# Nanobody mutants against an oxidoreductase Fe-S subunit

Target, the Fe-S subunit of an oxidoreductase: MKQYGFYIDSSKCTGCKTCQLSCKDNKDLDVGVNFRRIYEYAGGDWLKEGEIYRQSVYSYYLSIACNHCDEPACTKVCPSGAMHKREDGFVVVDEEVCIGCKYCTMACPYGAPQYNEEKGHMTKCDGCYERVGQGLEPICVGSCPLRALEFGPIAELREKYGTNADVAPLPSSLITKPNIVIKPNRNARPTDDQTGHLANPKEV

Starting nanobody, numbered sequentially along its chain: QLQLVESGGGLVQAGGSMRLSCAASRNSDIPIMGWHRQAPGKQRELVAKIVGTIIEYADSVKGRFTISRDNTKNTVYLQMNSLKVEDTAVYYCAALEPPPLRLYWGQGTQVTVSS

This is the structural model for those sequences.
Amino acid sequence: MKQYGFYIDSSKCTGCKTCQLSCKDNKDLDVGVNFRRIYEYAGGDWLKEGEIYRQSVYSYYLSIACNHCDEPACTKVCPSGAMHKREDGFVVVDEEVCIGCKYCTMACPYGAPQYNEEKGHMTKCDGCYERVGQGLEPICVGSCPLRALEFGPIAELREKYGTNADVAPLPSSLITKPNIVIKPNRNARPTDDQTGHLANPKEV
Amino acid sequence: QLQLVESGGGLVQAGGSMRLSCAASRNSDIPIMGWHRQAPGKQRELVAKIVGTIIEYADSVKGRFTISRDNTKNTVYLQMNSLKVEDTAVYYCAALEPPPLRLYWGQGTQVTVSS
């Protein structure tokens, strides 16, 4: 089975949210529902050395949606089977089967499932599998003005860019085995970093 | 099979505080632990979860509730301050343990906030 995934270049990303907004518009998402979200990680200090200040402050961004994991926790915990991995590898929600229990919210380390209050069921990024089936890119990839996102067979992305998926503030990739590759910003911190912080927790 | 044992629930007046505890029966390789709650007539909802160093809270409890974890005791805590009547619910401890990935629930502990 050919598994698709995403390359995320945090050395290019400026946090502009174009990918987030284009996805929201394309999927006609309700207020408060976002599939692709921008994480801002920040740290550092202003340090006084004699009569001058040196700064070590930094921030960087990660554009993250559902990672269509190899071991998707959301699928494992779903009591109705609504949350499932398709034969093409995309993890999707069958909204007619979903009972709205929100167990997948607890289980996903990336917070990808979103609850639709008006319809009473879960929703989430579906990898734009209909666009992919037509030979098109996911809308988020096509919309990035800096070309900081790339989509393709995950094996090819890993051959080209390496295997790093463990950049703060993301949790360990060993939990669900996400199908992403991250090129770290020059200031990127590892997943278990305790020196920085998520600067925009209300937005993600 | 992992077992989760909650403690600390009960009756409290509005504006008060309460601390819930949840002890896991074994090992420190539990990557995700947290709390859900189920109010009367509502579906179970996430209250807080902790994944490594990352903490997530429901909007309704931000600033009032604090989740913390003691890995040496394999225990997760929920400190609940400024309690409101709307916080009345059964609170469930949850954990996700690999391999295989399974979601485990505690038995639940009742929290009742009186006006």
């Amino acid at each position: 089975m050919k598994q698709y995934g995403f390359y995320i270049d945090s050395s290019k990303c400026t946090g502009c949210k174009t990918c987030q907004l284009s996805c929201k518009d394309n999927k006609d998402l309700d207020v408060g529902v976002n599939f692709r979200r921008i994480y801002e990680y920040a740290g550092g200090d202003w340090l006084k050395e004699g009569e001058i200040y040196r700064q070590s402050v930094y921030s960087y961004y990660l554009s993250i949606a559902c990672n269509h994991c190899d071991e998707p926790a959301c699928t494992k915990v779903c009591p109705s089977g609504a949350m499932h991995k398709r034969e093409d590898g995309f993890v999707v929600v069958d909204e007619e089967v979903c009972i709205g229990c929100k167990y997948c919210t607890m289980a996903c380390p990336y917070g990808a499932p979103q609850y639709n209050e008006e319809k009473g069921h879960m929703t989430k990024c579906d990898g734009c599998y209909e666009r992919v089936g037509q030979g098109l890119e996911p809308i988020c990839v096509g919309s990035c003005p800096l070309r900081a996102l790339e989509f393709g067979p995950i094996a090819e992305l890993r051959e080209k860019y390496g295997t790093n998926a463990d950049v703060a503030p993301l949790p360990s990739s060993l939990i669900t085995k996400p199908n992403i590759v991250i090129k770290p910003n020059r200031n990127a911190r590892p997943t278990d970093d305790q020196t920085g912080h998520l600067a925009n927790p209300k937005e993600v | 099979q992992l077992q989760l044992v909650e403690s600390g629930g009960g009756l409290v007046q509005a504006g008060g505080s309460m601390r819930l505890s949840c002890a896991a029966s074994r090992n420190s390789d539990i990557p995700i632990m947290g709390w859900h709650r189920q109010a009367p007539g509502k579906q179970r909802e996430l209250v807080a979860k902790i994944v490594g160093t990352i903490i997530e809270y429901a909007d309704s409890v931000k600033g009032r509730f604090t989740i913390s974890r003691d890995n040496t005791k394999n225990t997760v805590y929920l400190q609940m301050n400024s309690l409101k009547v709307e916080d009345t619910a059964v609170y469930y401890c949850a954990a996700l343990e690999p391999p295989p990935l399974r979601l485990y629930w505690g038995q639940g502990t009742q929290v009742t906030v009186s006006s």

Every structure and every change in binding described here was computed, and none was measured in the laboratory.

## Thr53→Phe

Predicted affinity decreased sharply with Thr53→Phe in the nanobody's CDR2. The threonine had grazed the target's Asp192, Asp193 and Gln194, whereas the mutant could not be placed reliably on the target. A large aromatic ring probably fitted poorly beside this polar, acidic loop. The starting design remained the template.

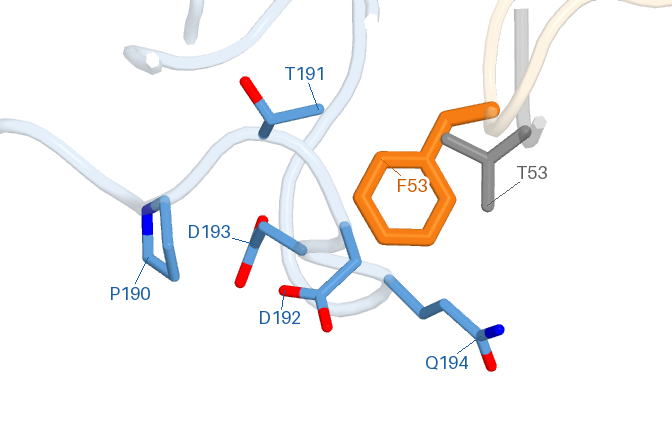
Thr53→Phe overlaid on the template's pose, with the old side chain gray, the new one orange, and target residues Pro190 to Gln194 blue. Throughout, dashed lines are the polar contacts of just the one model drawn; a bond that most other predictions lack is treated as absent in the text.

## Ile54→Leu

Ile54→Leu, also in CDR2, was predicted to strengthen binding. Isoleucine had rested against target Pro169, while leucine only brushed it, along with target Tyr39, Pro109 and Leu198. Binder Thr53 gained contact with target Asp192, and binder Ile32 lost contact with target Met106. Moving the side chain's branch away from the backbone may have let CDR2 settle more favorably. This mutant became the template.

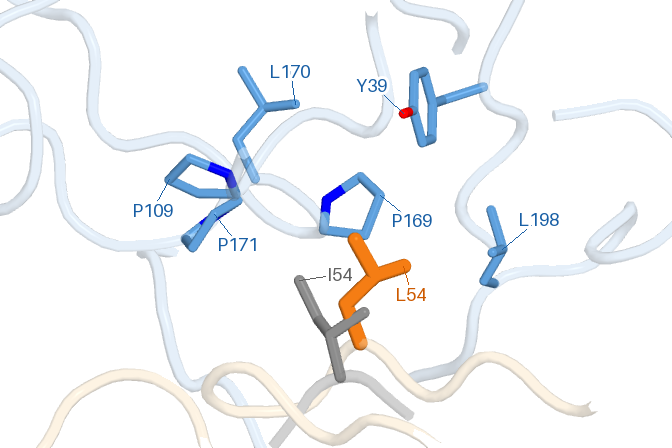
Ile54→Leu with target Tyr39, Pro109, Pro169, Leu170, Pro171 and Leu198.

## Leu96→Ile

In CDR3, Leu96→Ile left computed binding about the same. Both side chains lay against target Ala107, suggesting that either branching pattern suited this small nonpolar contact. Leucine was kept.

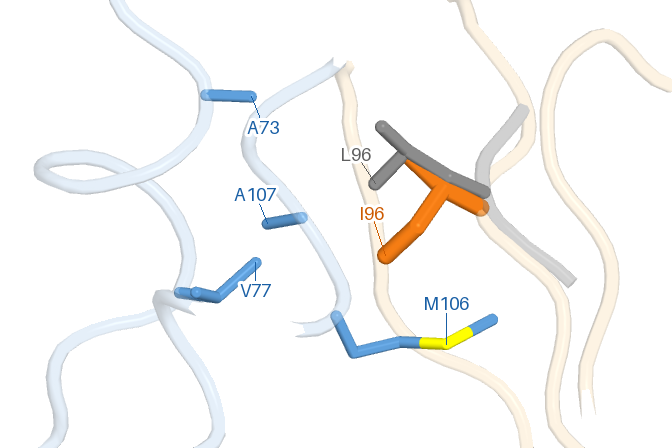
Leu96→Ile with target Ala73, Val77, Met106 and Ala107.

## Val51→Phe

The CDR2 mutant Val51→Phe greatly underperformed the template in silico and was set aside. Valine had fitted against the rings of target Pro109 and Pro171, but phenylalanine gave no dependable model of the complex. The space by these prolines was probably too tight for it.

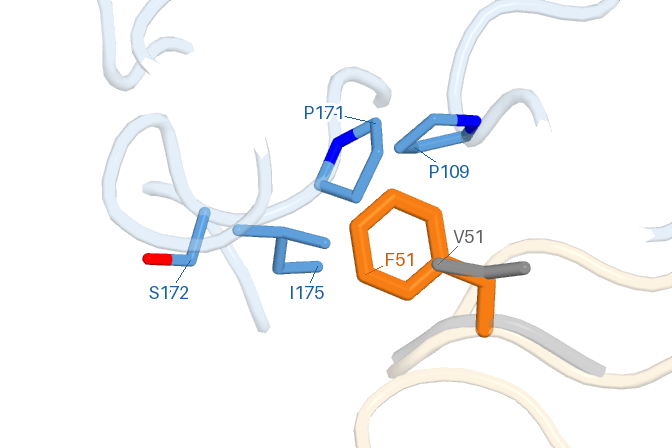
Val51→Phe overlaid on the template's pose, with target Pro109, Pro171, Ser172 and Ile175.

## Gly34→Lys

Computed binding went down steeply with Gly34→Lys in CDR1. Glycine had made glancing contact with target Met106, and the mutant's position on the target was uncertain. A long, charged side chain may have crowded the methionine where glycine had left room. The template kept Gly34.

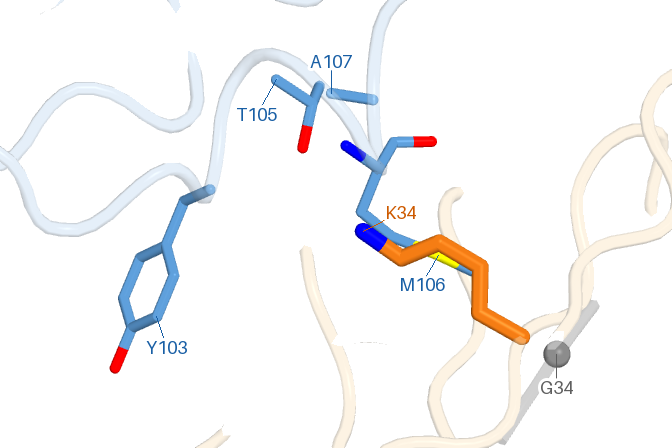
Gly34→Lys superimposed on the template's pose, with target Tyr103, Thr105, Met106 and Ala107.

## Lys49→Phe

Lys49→Phe in CDR2 was expected to hurt binding severely and was not adopted. Lysine had hydrogen-bonded to the backbone of target Thr105 and Cys108 while leaning on Met106. The mutant yielded no trustworthy bound arrangement, plausibly because a phenyl ring cannot donate those bonds.

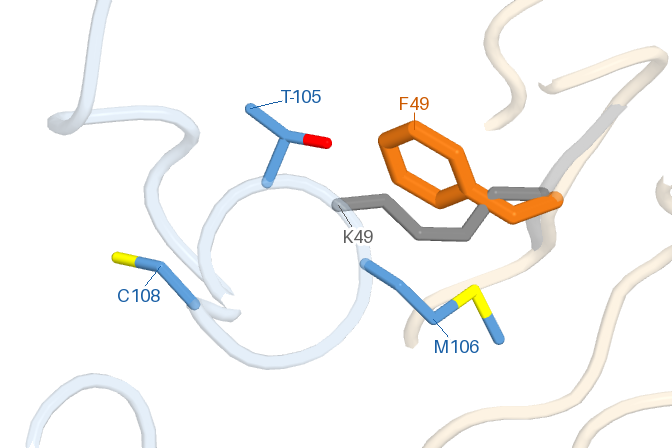
Lys49→Phe overlaid on the template's pose, with target Thr105, Met106 and Cys108.

## Lys49→Met

Lys49→Met also caused a large decrease in predicted affinity, and again the complex could not be modelled with confidence. Methionine resembles lysine's flexible stem but lacks its charged amino group. This suggested that nonpolar contact with target Met106 was insufficient without the backbone hydrogen bonds. Lysine stayed.

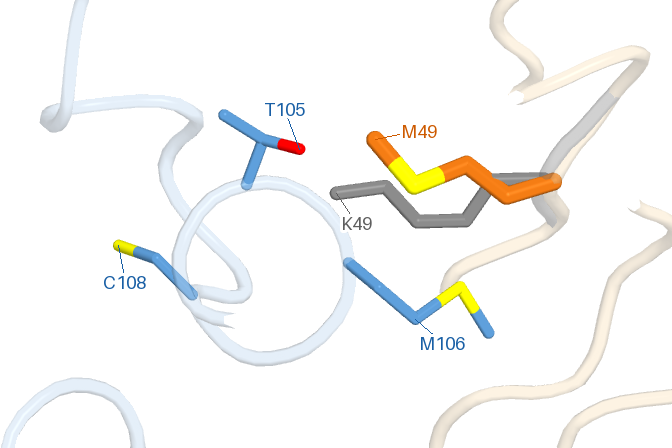
Lys49→Met overlaid on the template's pose, with target Thr105, Met106 and Cys108.

## Leu96→Phe

Leu96→Phe in CDR3 was predicted to weaken binding greatly and was dropped. Leucine had sat against target Ala107, while the mutant had no reliable placement. Since isoleucine had been tolerated, the ring's bulk or rigidity was the likely difficulty.

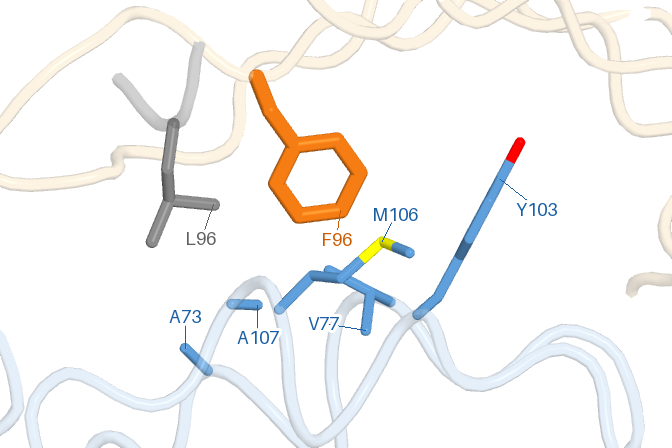
Leu96→Phe with target Ala73, Val77, Tyr103, Met106 and Ala107.

## Pro100→Asp

With Pro100→Asp in CDR3, computed binding went up substantially. Proline had made no consistent target contact, and aspartate only skimmed target Lys76. Elsewhere, binder Leu54 gained contact with target Pro171, and binder Leu101 with target Ile175. Removing proline's backbone constraint may have improved the fit of other residues, as aspartate's own contact explained little. The mutation joined Leu54 in the template.

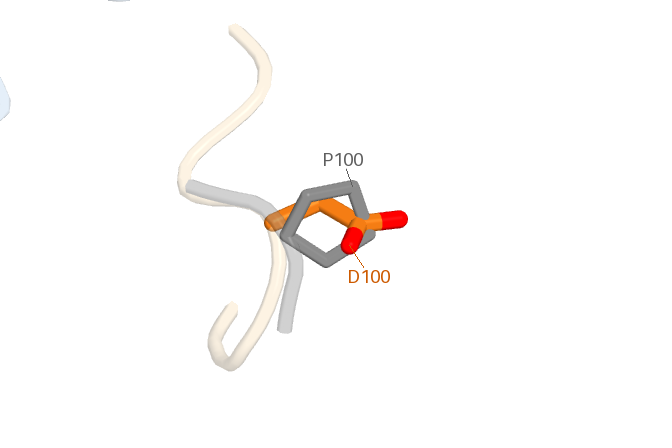
Pro100→Asp, with no target residue near enough to be drawn.

## Pro31→Asp

Predicted affinity decreased with Pro31→Asp in CDR1. Both residues lay against target Ile175, but a carboxylate was probably a poorer partner for it than proline's nonpolar ring. Binder Leu54 also lost contact with target Pro171, as did binder Leu101 with target Lys76. Proline was retained.

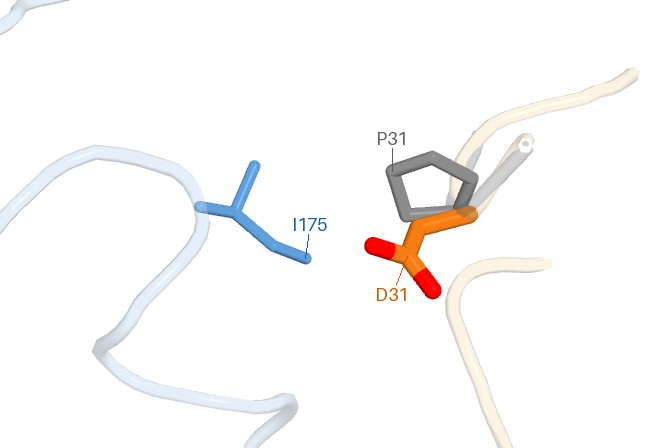
Pro31→Asp with target Ile175.

## Lys49→Phe alongside Asp100

Repeated on the template carrying Asp100, Lys49→Phe again underperformed by a wide margin in silico. Lysine had still bonded to the backbone of target Thr105 and Cys108, and without it no credible complex emerged. The altered CDR3 apparently could not compensate, and the template was unchanged.

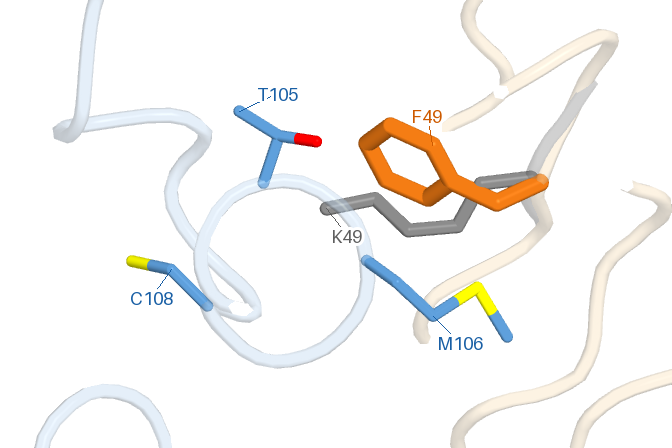
Lys49→Phe superimposed on the template's pose, with target Thr105, Met106 and Cys108.

## Leu101→Tyr

Leu101→Tyr in CDR3 was expected to hurt binding. Tyrosine kept leucine's contacts with target Ala73, Lys76 and Ile175 and added a hydrogen bond to the Ile175 backbone. The contacts therefore did not explain the outcome, although removing water from a hydroxyl can offset the value of a new bond. Leucine remained.

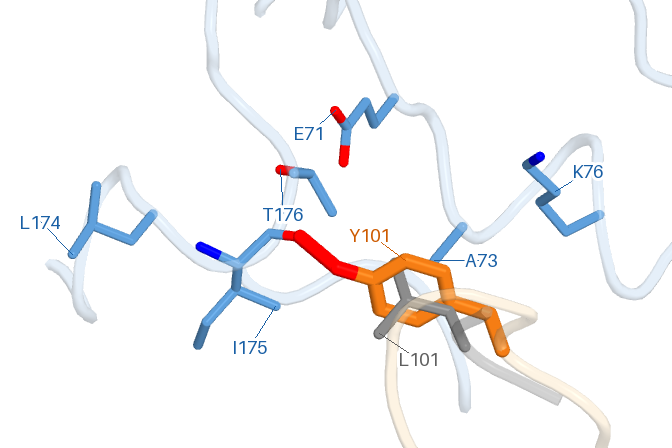
Leu101→Tyr with target Glu71, Ala73, Lys76, Leu174, Ile175 and Thr176.

## Leu96→Phe alongside Asp100

When Leu96→Phe was made on the Asp100 template, computed binding again went far down. Leucine had contacted target Met106 and Ala107, whereas phenylalanine met Ala73, Val77 and Ala107. Binder Leu101 lost its contacts with target Ala73 and Ile175, and binder Leu54 parted from target Pro171.

New contacts formed between binder Pro98 and target Ile175, and between binder Leu103 and target Met106. The ring seemed to fit only by rearranging its neighbors, and the mutation was not kept.

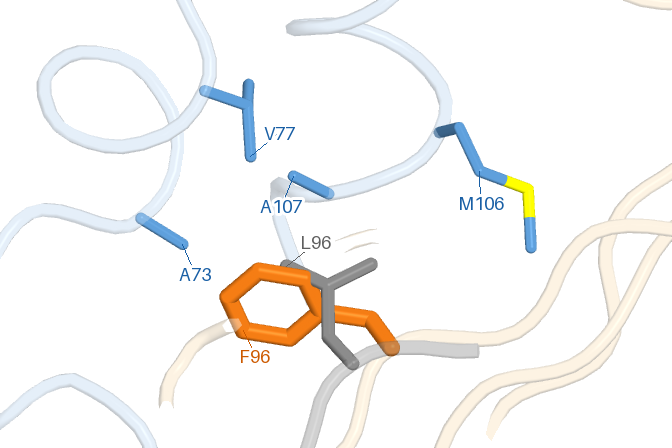
Leu96→Phe with target Ala73, Val77, Met106 and Ala107.

## Val51→Leu

Val51→Leu in CDR2 was predicted to weaken binding. Leucine preserved valine's contacts with target Pro109 and Pro171. Target Met106 gained contact with binder Ile32 but lost it with binder Leu96, and binder Gln43 gained a hydrogen bond to the backbone of target Ile99. These exchanges offered no clear cause, but together with the phenylalanine mutant, the result suggested limited room at position 51. Valine stayed.

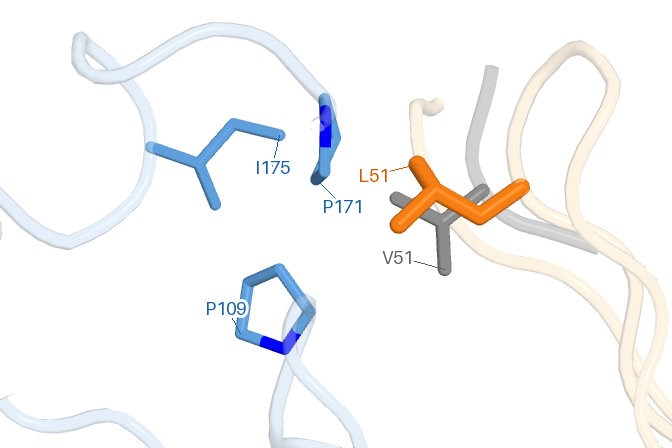
Val51→Leu with target Pro109, Pro171 and Ile175.

## Asp100→Ser

Predicted affinity was essentially unchanged by Asp100→Ser in CDR3. Serine brushed target Lys76 as aspartate had, and binder Leu46 gained contact with target Met106. The earlier gain at this position thus probably owed more to losing proline than to adding negative charge. The template kept Asp100.

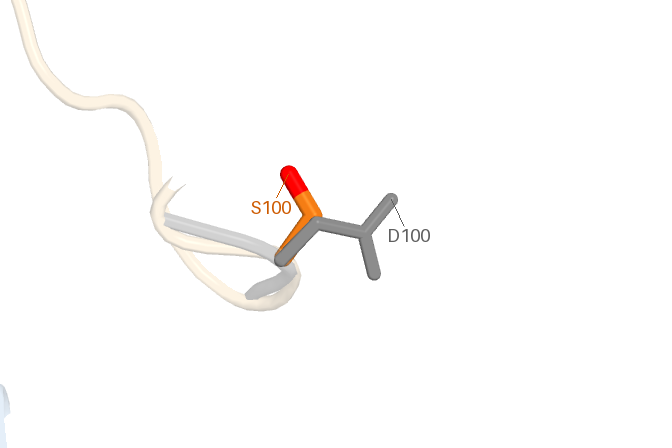
Asp100→Ser, with no target residue close enough to appear.

## Pro98→Leu

The CDR3 mutant Pro98→Leu outperformed the template in silico and replaced it. Proline had lacked a lasting target contact, while leucine reached target Ile175, a nonpolar pairing that plausibly contributed. In the binder's framework, His36 gained contact with target Lys102, Leu46 met target Met106, and Gln43 hydrogen-bonded to target Tyr115. Binder Leu96 lost its contacts with target Met106 and Ala107, so a broader adjustment may also have mattered.

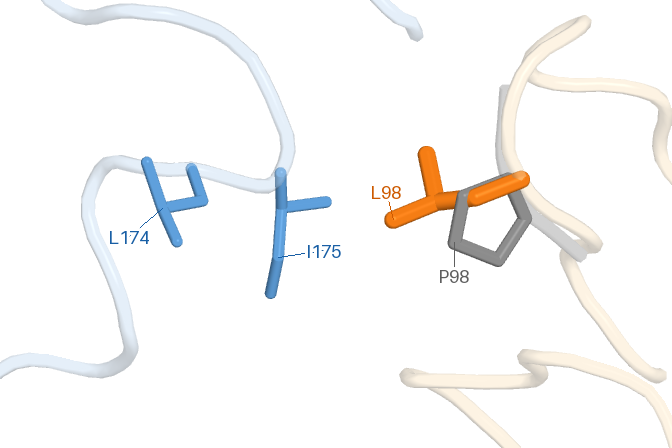
Pro98→Leu with target Leu174 and Ile175.

## Ile54→Leu, Pro98→Leu and Pro100→Asp together

The best design in the series carried these three mutations. Its computed binding was far stronger than that of the starting nanobody, and its interface was predicted with confidence.

Final sequence: QLQLVESGGGLVQAGGSMRLSCAASRNSDIPIMGWHRQAPGKQRELVAKIVGTLIEYADSVKGRFTISRDNTKNTVYLQMNSLKVEDTAVYYCAALELPDLRLYWGQGTQVTVSS

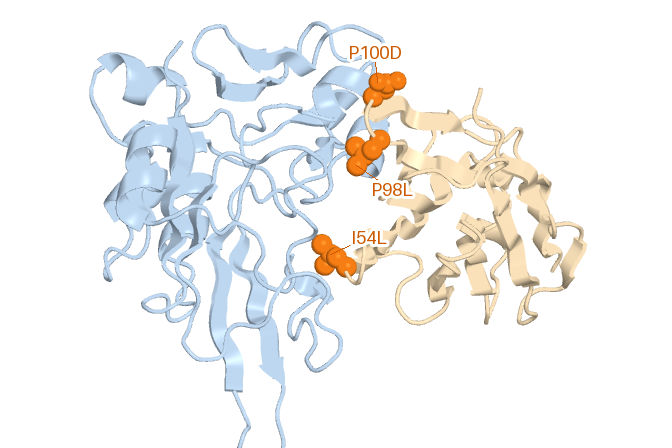
The whole final complex, with the target pale blue, the binder pale orange, and binder Leu54, Leu98 and Asp100 as orange spheres.

The predictions favored a largely nonpolar binding face around target Met106, which was contacted by binder His36, Leu46, Lys49 and Ala94. Lysine was strongly preferred at 49, probably for its hydrogen bonds to the backbone of target Thr105 and Cys108. Binder Leu103 and Trp105 covered target Tyr103, although neither was varied.

Elsewhere, aliphatic side chains fared best: binder Val51 against target Pro109 and Pro171, binder Leu54 against target Pro171, and binder Pro31, Leu98 and Leu101 around target Ile175. The predictions also favored keeping the binder's small Gly34, its polar Thr53 beside target Asp192, leucine or isoleucine at 96, and aspartate or serine at 100.

On this computed evidence, the binder residues to avoid were phenylalanine at 49, 51, 53 or 96, methionine at 49 and lysine at 34, with milder penalties for aspartate at 31, leucine at 51 and tyrosine at 101. Within CDR3, the predictions favored replacing proline at both 98 and 100.